Engineer: The target is speedy protein 1-A-like from Hyperolius riggenbachi: MRRAFHKLLDDRAIEIFLQHDGCKRVSDKYLLAMVLVYFSRAGLSIAEYNIRNFYAALFLANQMEEDIPFYYSIFLFADWYFSSEEDFKEATKTLFRRMRFRAWVSREECRHVMKRLSHRGLRRKRMDHHGLAHRDFRMTIEECTAMEPGSGYVCDQCSRSRPRSWCCIMQ

The starting nanobody, numbered sequentially along its chain, is: QVQLVESGGGLVQPGGRLRLSCAASGFTSNNRLMQWYRQSPGTERELVAAILDAIGATDYGDSVKGRFTISRDNAKTTVYLEMNSLKPEDTATYYCSANKKGLSYWGRGTQVTVSS

Folding the sequences together gives this model.
Amino acid sequence: MRRAFHKLLDDRAIEIFLQHDGCKRVSDKYLLAMVLVYFSRAGLSIAEYNIRNFYAALFLANQMEEDIPFYYSIFLFADWYFSSEEDFKEATKTLFRRMRFRAWVSREECRHVMKRLSHRGLRRKRMDHHGLAHRDFRMTIEECTAMEPGSGYVCDQCSRSRPRSWCCIMQ
Amino acid sequence: QVQLVESGGGLVQPGGRLRLSCAASGFTSNNRLMQWYRQSPGTERELVAAILDAIGATDYGDSVKGRFTISRDNAKTTVYLEMNSLKPEDTATYYCSANKKGLSYWGRGTQVTVSS
């Protein structure tokens, strides 16, 4: 439900996480829309629109969308809400099973969901140098794919920053 | 470029066994959703089994649960479908599918025929 999801995005802990993702590589609007799709597919109750399920769903969305996902940033913030790495992994598996393993979200479905989201915390465009190929809906998927950065791409703004920089999630 | 190549199909008798393989190449990472689908003439594709590489989570279609097992190799380049206690209704073309980045990739399929 969109209202419960918007209320979740108002949580102070989630705001802090979203602010630390300065390049919006881990948590742009596209990826956050996927989190809502996963919540819907899993049939989550309003009470289950919580921080634990947010991080589990965001982890899955990053697995599906990134060639080299930067899970450390997600784990760093999720650590406060899970008793162990095994607890996080089990929550992720539970969510995946509840979705009946439908972790793939088509570009068109994600576009539809993004249009229905209007929360101010969702005004998050991924910086162009982190790959926007399939997120440009004016282009075909084939054209978008041709614009993806290669596997050796390094973020110019973040590549020389300290390890674990939220802007440089190229791990 | 990205390629999915299925192998291991064939003709078997009811109650028989087969092992299908799907070799994946051209992907930049092994973090993807891998699936087996099947399709008989005049029907829609049916999800048979799925595995999510990063966490190793698996699931099965109701008609094959307990008889089929999806797995992958240590290098995560090949996905297997072990098919036991095969029935005539398992006769179909079996397709390997991979999903990543809002894209869906399909192999050309391998035929499995179960008949006496």

Every structure and outcome here is computed rather than measured.

After S29D/L52P, how well does the nanobody bind?

Analyst: Less well than before, by prediction. Originally, binder Ser29 in CDR1 rests against target Asp67, and Leu52 in CDR2 against target Phe96. The candidate has no reliable modelled pose. Aspartate might repel Asp67, or proline might distort CDR2, but their effects cannot be separated.

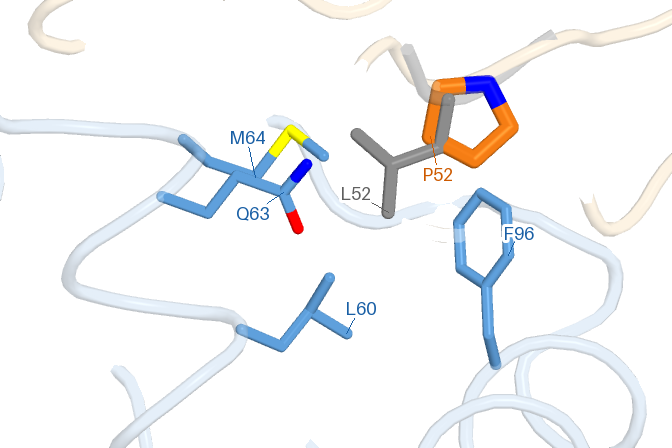
L52P, with the old side chain gray, the new one orange, and target Leu60, Gln63, Met64 and Phe96 blue. Only one of the repeated predictions is pictured each time, with dashes for its possible hydrogen bonds; a bond that most other predictions lack is treated as absent in the text.

Engineer: What would you expect from L52I on the starting design?

Analyst: Expect roughly unchanged binding. Isoleucine keeps leucine's contact with target Phe96 and also reaches Gln63. These equally sized hydrophobic side chains appear interchangeable here, so the starting design remains the running best.

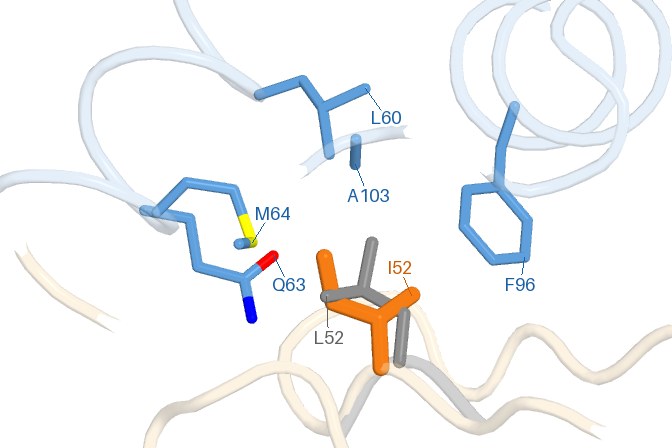
L52I with target Leu60, Gln63, Met64 and Phe96.

Engineer: How does S104F compare with the running best?

Analyst: It is predicted to bind more tightly and becomes the running best. This CDR3 position lies against target Trp104 either way, but phenylalanine presumably offers the indole ring a broader nonpolar face than serine does. The gain comes although binder Lys101 loses a salt bridge to target Glu148.

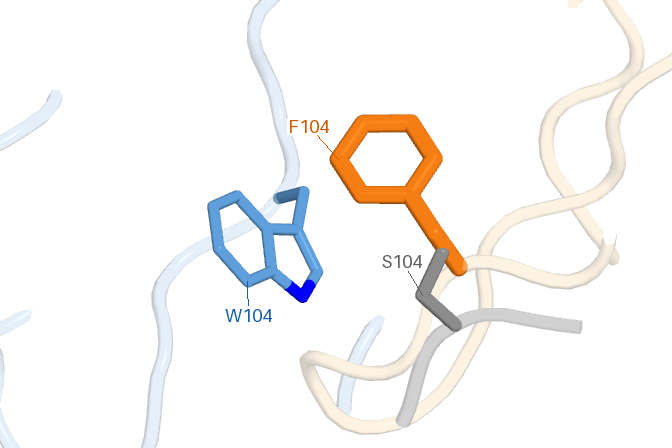
S104F with target Trp104.

Engineer: What's A54D likely to do?

Analyst: Likely nothing, according to the prediction. Alanine and aspartate both sit against target Gln63, and the added charge in CDR2 finds no salt-bridge partner. Alanine stays.

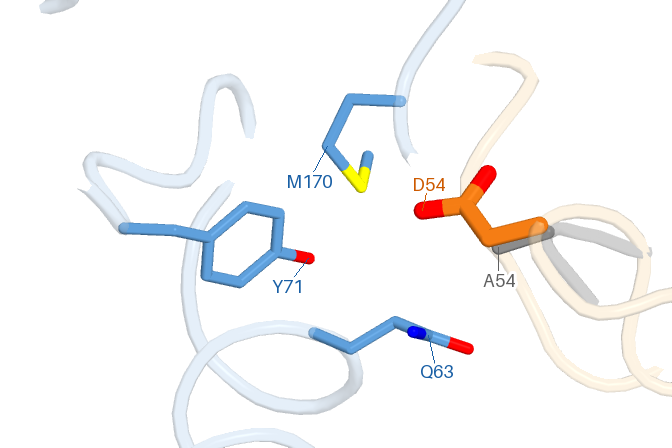
A54D with target Gln63, Tyr71 and Met170.

Engineer: Is A57K/G102I a stronger binder than the running best, or a weaker one?

Analyst: A far weaker one by prediction, with no dependable pose. Previously, binder Ala57 touches target Phe96, while Gly102 in CDR3 just grazes target Trp104, Val105 and Ser106. Lysine may suit the aromatic patch poorly, or branched isoleucine may strain the loop, but neither is isolated.

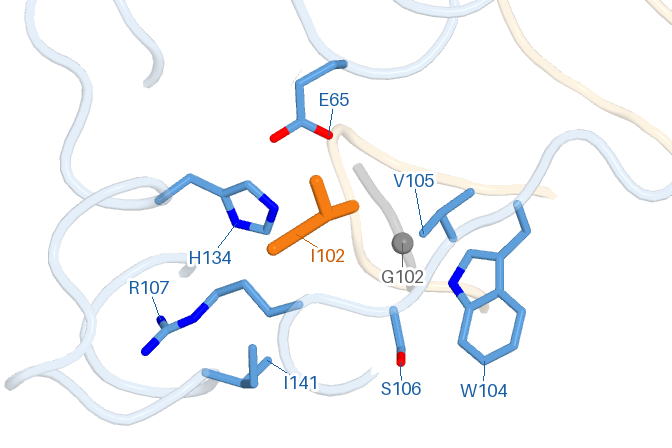
G102I laid onto the earlier design's pose, with target Trp104, Val105, Ser106 and Arg107.

Engineer: After L103F, how well does it bind?

Analyst: About as well as before, in the model. Binder Leu103 in CDR3 leans on target Ile141 and Thr145, whereas phenylalanine only skims target Trp104 in a shifted pose. A new hydrogen bond from binder Asn99 to the backbone of target Met64 may compensate. Leucine stays.

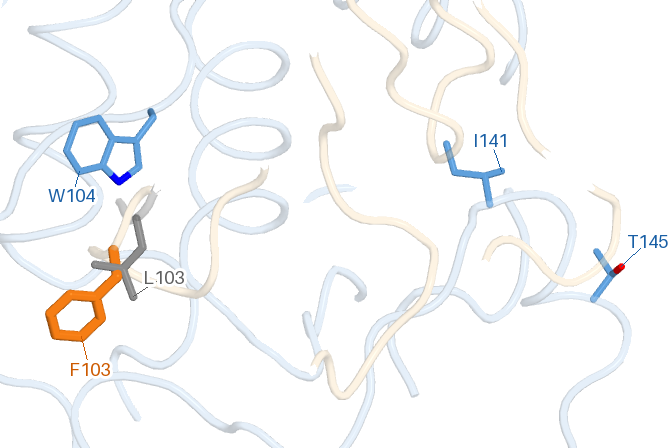
L103F with target Trp104, Ile141 and Thr145.

Engineer: What would you expect from L52F/F104S?

Analyst: Expect little change, so neither is adopted. Binder Phe52 adds target Leu60 and Met64 to leucine's contacts with Gln63 and Phe96, while the restored serine still meets target Trp104. Since F104S undoes an earlier gain, the tie suggests that Phe52 makes up the difference.

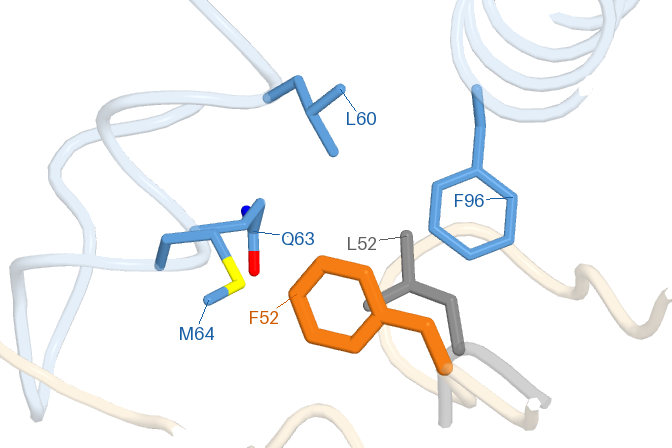
L52F with target Leu60, Gln63, Met64 and Phe96.

Engineer: How does L52F/N99Q compare with the running best?

Analyst: It is predicted to bind far more tightly, and both mutations join S104F in the running best. Binder Phe52 covers target Leu60, Gln63 and Met64, while its neighbour Ile55 gains target Leu60 and Phe96. In CDR3, Gln99 keeps asparagine's contact with target Trp104 but gives up Met64. Binder Gln35 also gains a hydrogen bond to the backbone of target Phe101. Fuller packing against the hydrophobic helical surface is a plausible reason, though the credit belongs to the pair.

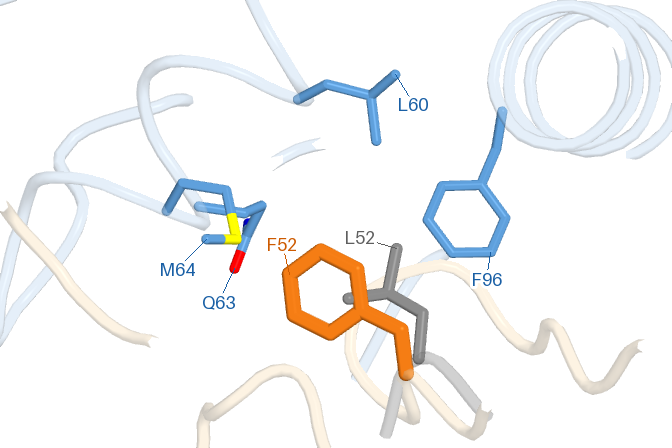
L52F with target Leu60, Gln63, Met64 and Phe96.

Engineer: What's F52L/A54S likely to do?

Analyst: Greatly diminish predicted binding. Leucine at binder position 52 only brushes the patch that the ring covers, and binder Ile55 loses target Leu60 and Phe96. Serine turns alanine's packing on target Gln63 into a hydrogen bond, which apparently cannot make up for the looser fit.

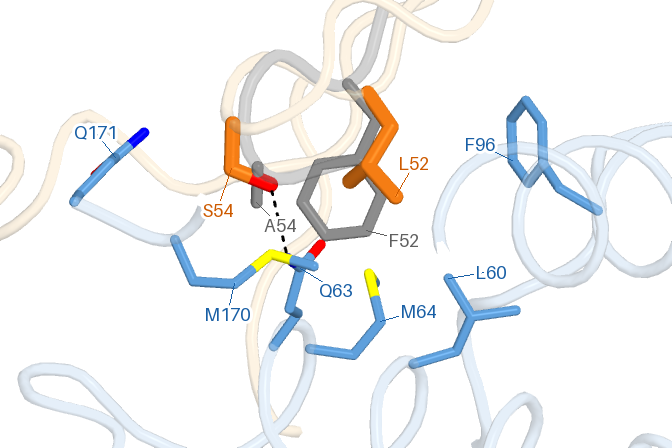
F52L/A54S with target Leu60, Gln63, Met64 and Phe96.

Engineer: Which better describes L33M, stronger or weaker?

Analyst: Much weaker, as computed. In CDR1, methionine keeps leucine's contacts with target Met64 and Phe96 and adds Ala103, while binder Asp59 loses a salt bridge to target Arg97. The contacts do not readily explain so large a drop, though leucine's compact, less flexible shape may fit better.

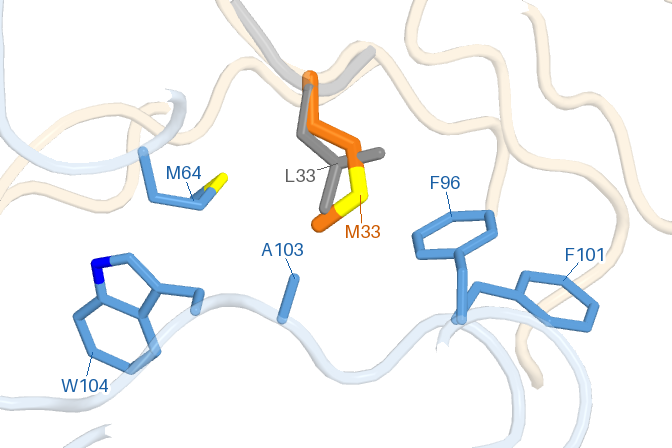
L33M with target Met64, Phe96 and Ala103.

Engineer: After L103D, how well does it bind?

Analyst: About as well as before, by prediction. Aspartate keeps the backbone hydrogen bond to target Trp104 and exchanges leucine's packing on target Ile141 and Thr145 for a salt bridge with Arg107. It looks like an even trade, and leucine remains.

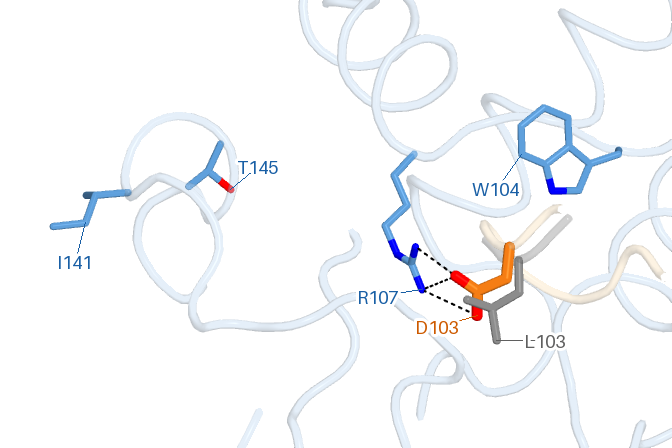
L103D with target Trp104, Arg107, Ile141 and Thr145.

Engineer: What would you expect from K100R?

Analyst: Expect weaker binding. In CDR3, both residues hydrogen-bond to the backbone of target Gln63 and Glu66. Arginine gains a salt bridge with target Asp67 but loses lysine's packing on Met64, suggesting that the slimmer side chain's fit matters more than the extra charge pair.

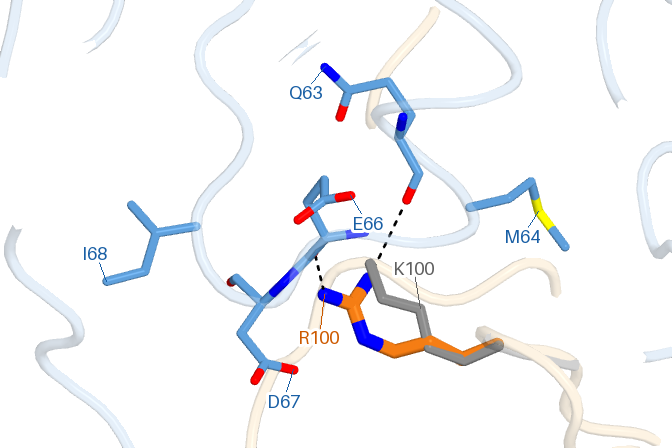
K100R with target Gln63, Met64, Glu66 and Asp67.

Engineer: How does D59G compare with the running best?

Analyst: It binds more tightly in the model and is carried forward. Binder Asp59 in CDR2 touches target Phe101 and forms a salt bridge with Arg97, whereas glycine scarcely reaches Phe101. However, Asp62 in the binder's framework now pairs with target Arg100. Removing the side chain may let this stretch settle more favorably, or avoid the cost of stripping water from a carboxylate.

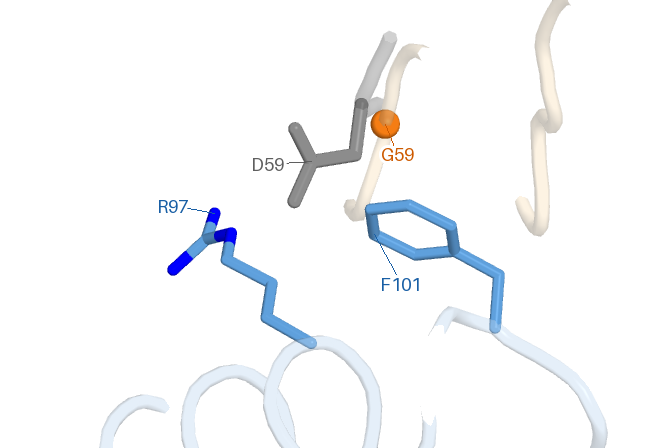
D59G with target Arg97 and Phe101.

Engineer: What's F52I likely to do?

Analyst: Diminish binding, the prediction says. Isoleucine retains target Gln63 and Phe96 but loses Leu60 and Met64, and binder Ile55 again parts from target Leu60 and Phe96. This single mutation supports the idea that the ring both fills the patch and helps seat its neighbour.

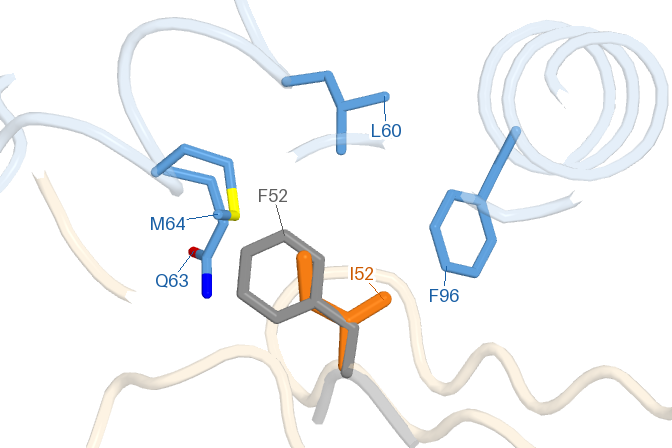
F52I with target Leu60, Gln63, Met64 and Phe96.

Engineer: Is G56D stronger or weaker than the running best?

Analyst: Neither; it is predicted to bind equivalently. This CDR2 position makes only glancing contact with target Lys93 before and after. No salt bridge forms despite the opposite charges, and glycine stays.

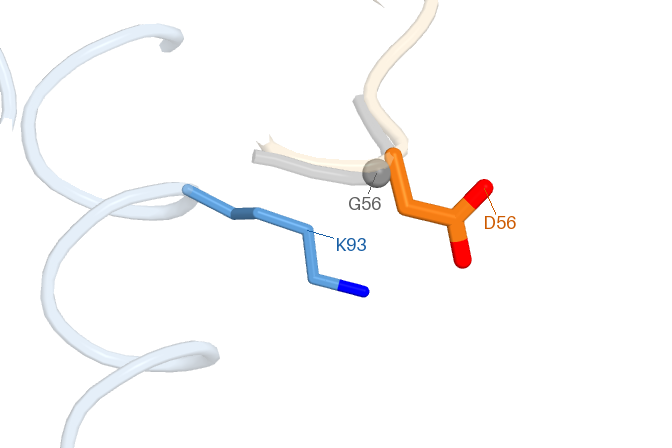
G56D with target Lys93.

Engineer: After Q99N/K101S, how well does it bind?

Analyst: Less well than before, as modelled. Binder position 99 still meets target Trp104. Serine at binder position 101 keeps the backbone bond to target Met64 and bonds to Glu65's backbone, but lysine's salt bridge with target Asp67 and its bond to Trp104 disappear. Those losses could explain the decline, though shortening Gln99 may contribute.

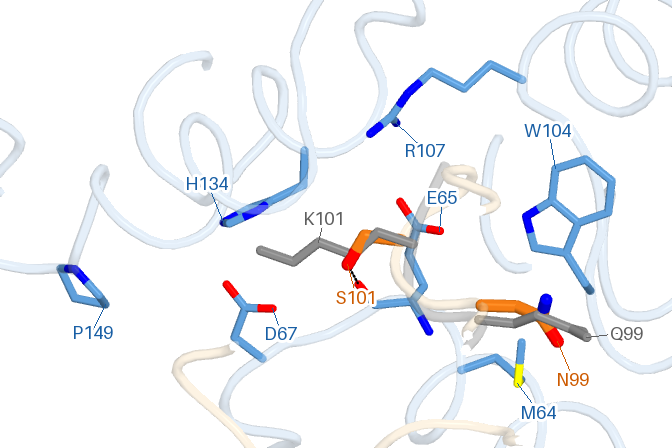
Q99N/K101S with target Met64, Glu65, Asp67, Trp104 and His134.

Engineer: What would you expect from G102R?

Analyst: Expect roughly unchanged binding, so glycine stays. Binder Gly102 hardly engages the target, while arginine lies against target Arg107. The added packing may be cancelled by repulsion between the positive charges.

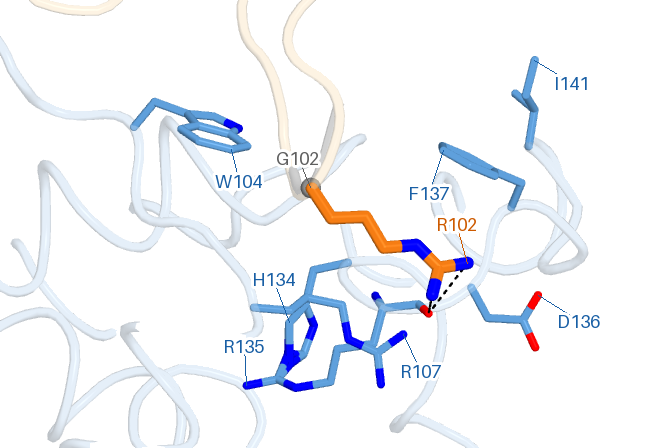
G102R with target Trp104, Arg107 and His134.

Engineer: How does T28Y/F52I compare with the running best?

Analyst: It is predicted to bind more weakly. Tyrosine in CDR1 settles against target Pro149, which threonine only grazes, but binder Ile52 again gives up target Leu60 and Met64. F52I alone is also unfavorable, and the tyrosine evidently does not rescue it.

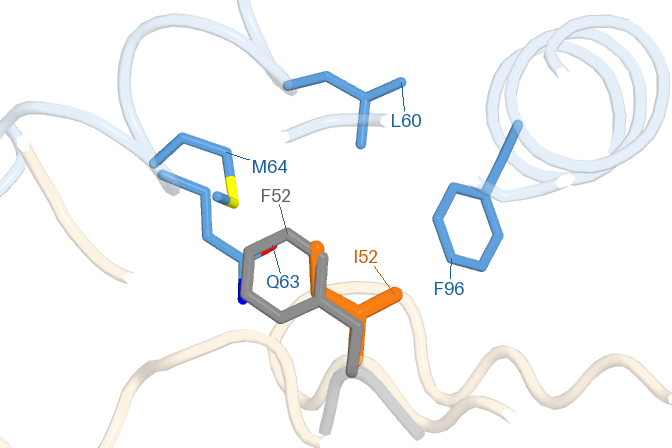
F52I with target Leu60, Gln63, Met64 and Phe96.

Engineer: Which design is best overall?

Analyst: The one carrying L52F/D59G/N99Q/S104F, predicted to bind far better than the start: QVQLVESGGGLVQPGGRLRLSCAASGFTSNNRLMQWYRQSPGTERELVAAIFDAIGATGYGDSVKGRFTISRDNAKTTVYLEMNSLKPEDTATYYCSAQKKGLFYWGRGTQVTVSS

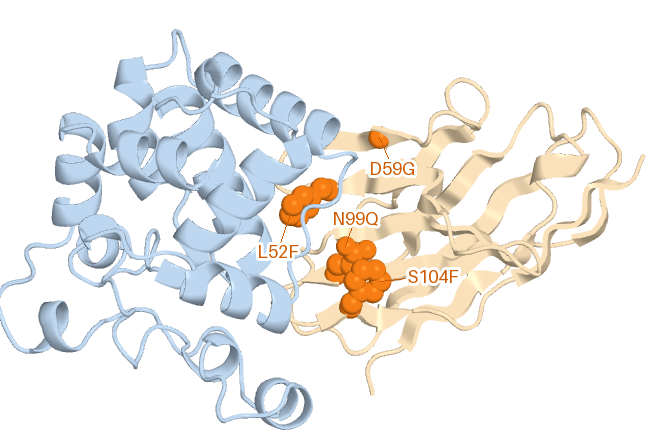
The final complex, with the target pale blue, the binder pale orange and the side chains that differ from the start as orange spheres.

Engineer: What does this target want from a binder?

Analyst: The predictions favor close hydrophobic packing on target Leu60, Met64 and Phe96, supplied by the binder's aromatic Phe52 with Leu33 and Ile55. Against target Trp104 they favor another ring, binder Phe104, accompanied by Gln99, whose own contribution is unresolved. Along target Gln63 to Asp67, the preferred design uses binder Lys100 for bonds to the target backbone and Lys101 for a salt bridge. Glycine is favored over aspartate at binder position 59.

They argue against smaller aliphatic residues at binder position 52, methionine at 33 and arginine at 100, conservative as these swaps look, and against the pairs S29D/L52P, A57K/G102I and Q99N/K101S. The charges tried at binder positions 54, 56, 102 and 103 are tolerated but bring no predicted gain.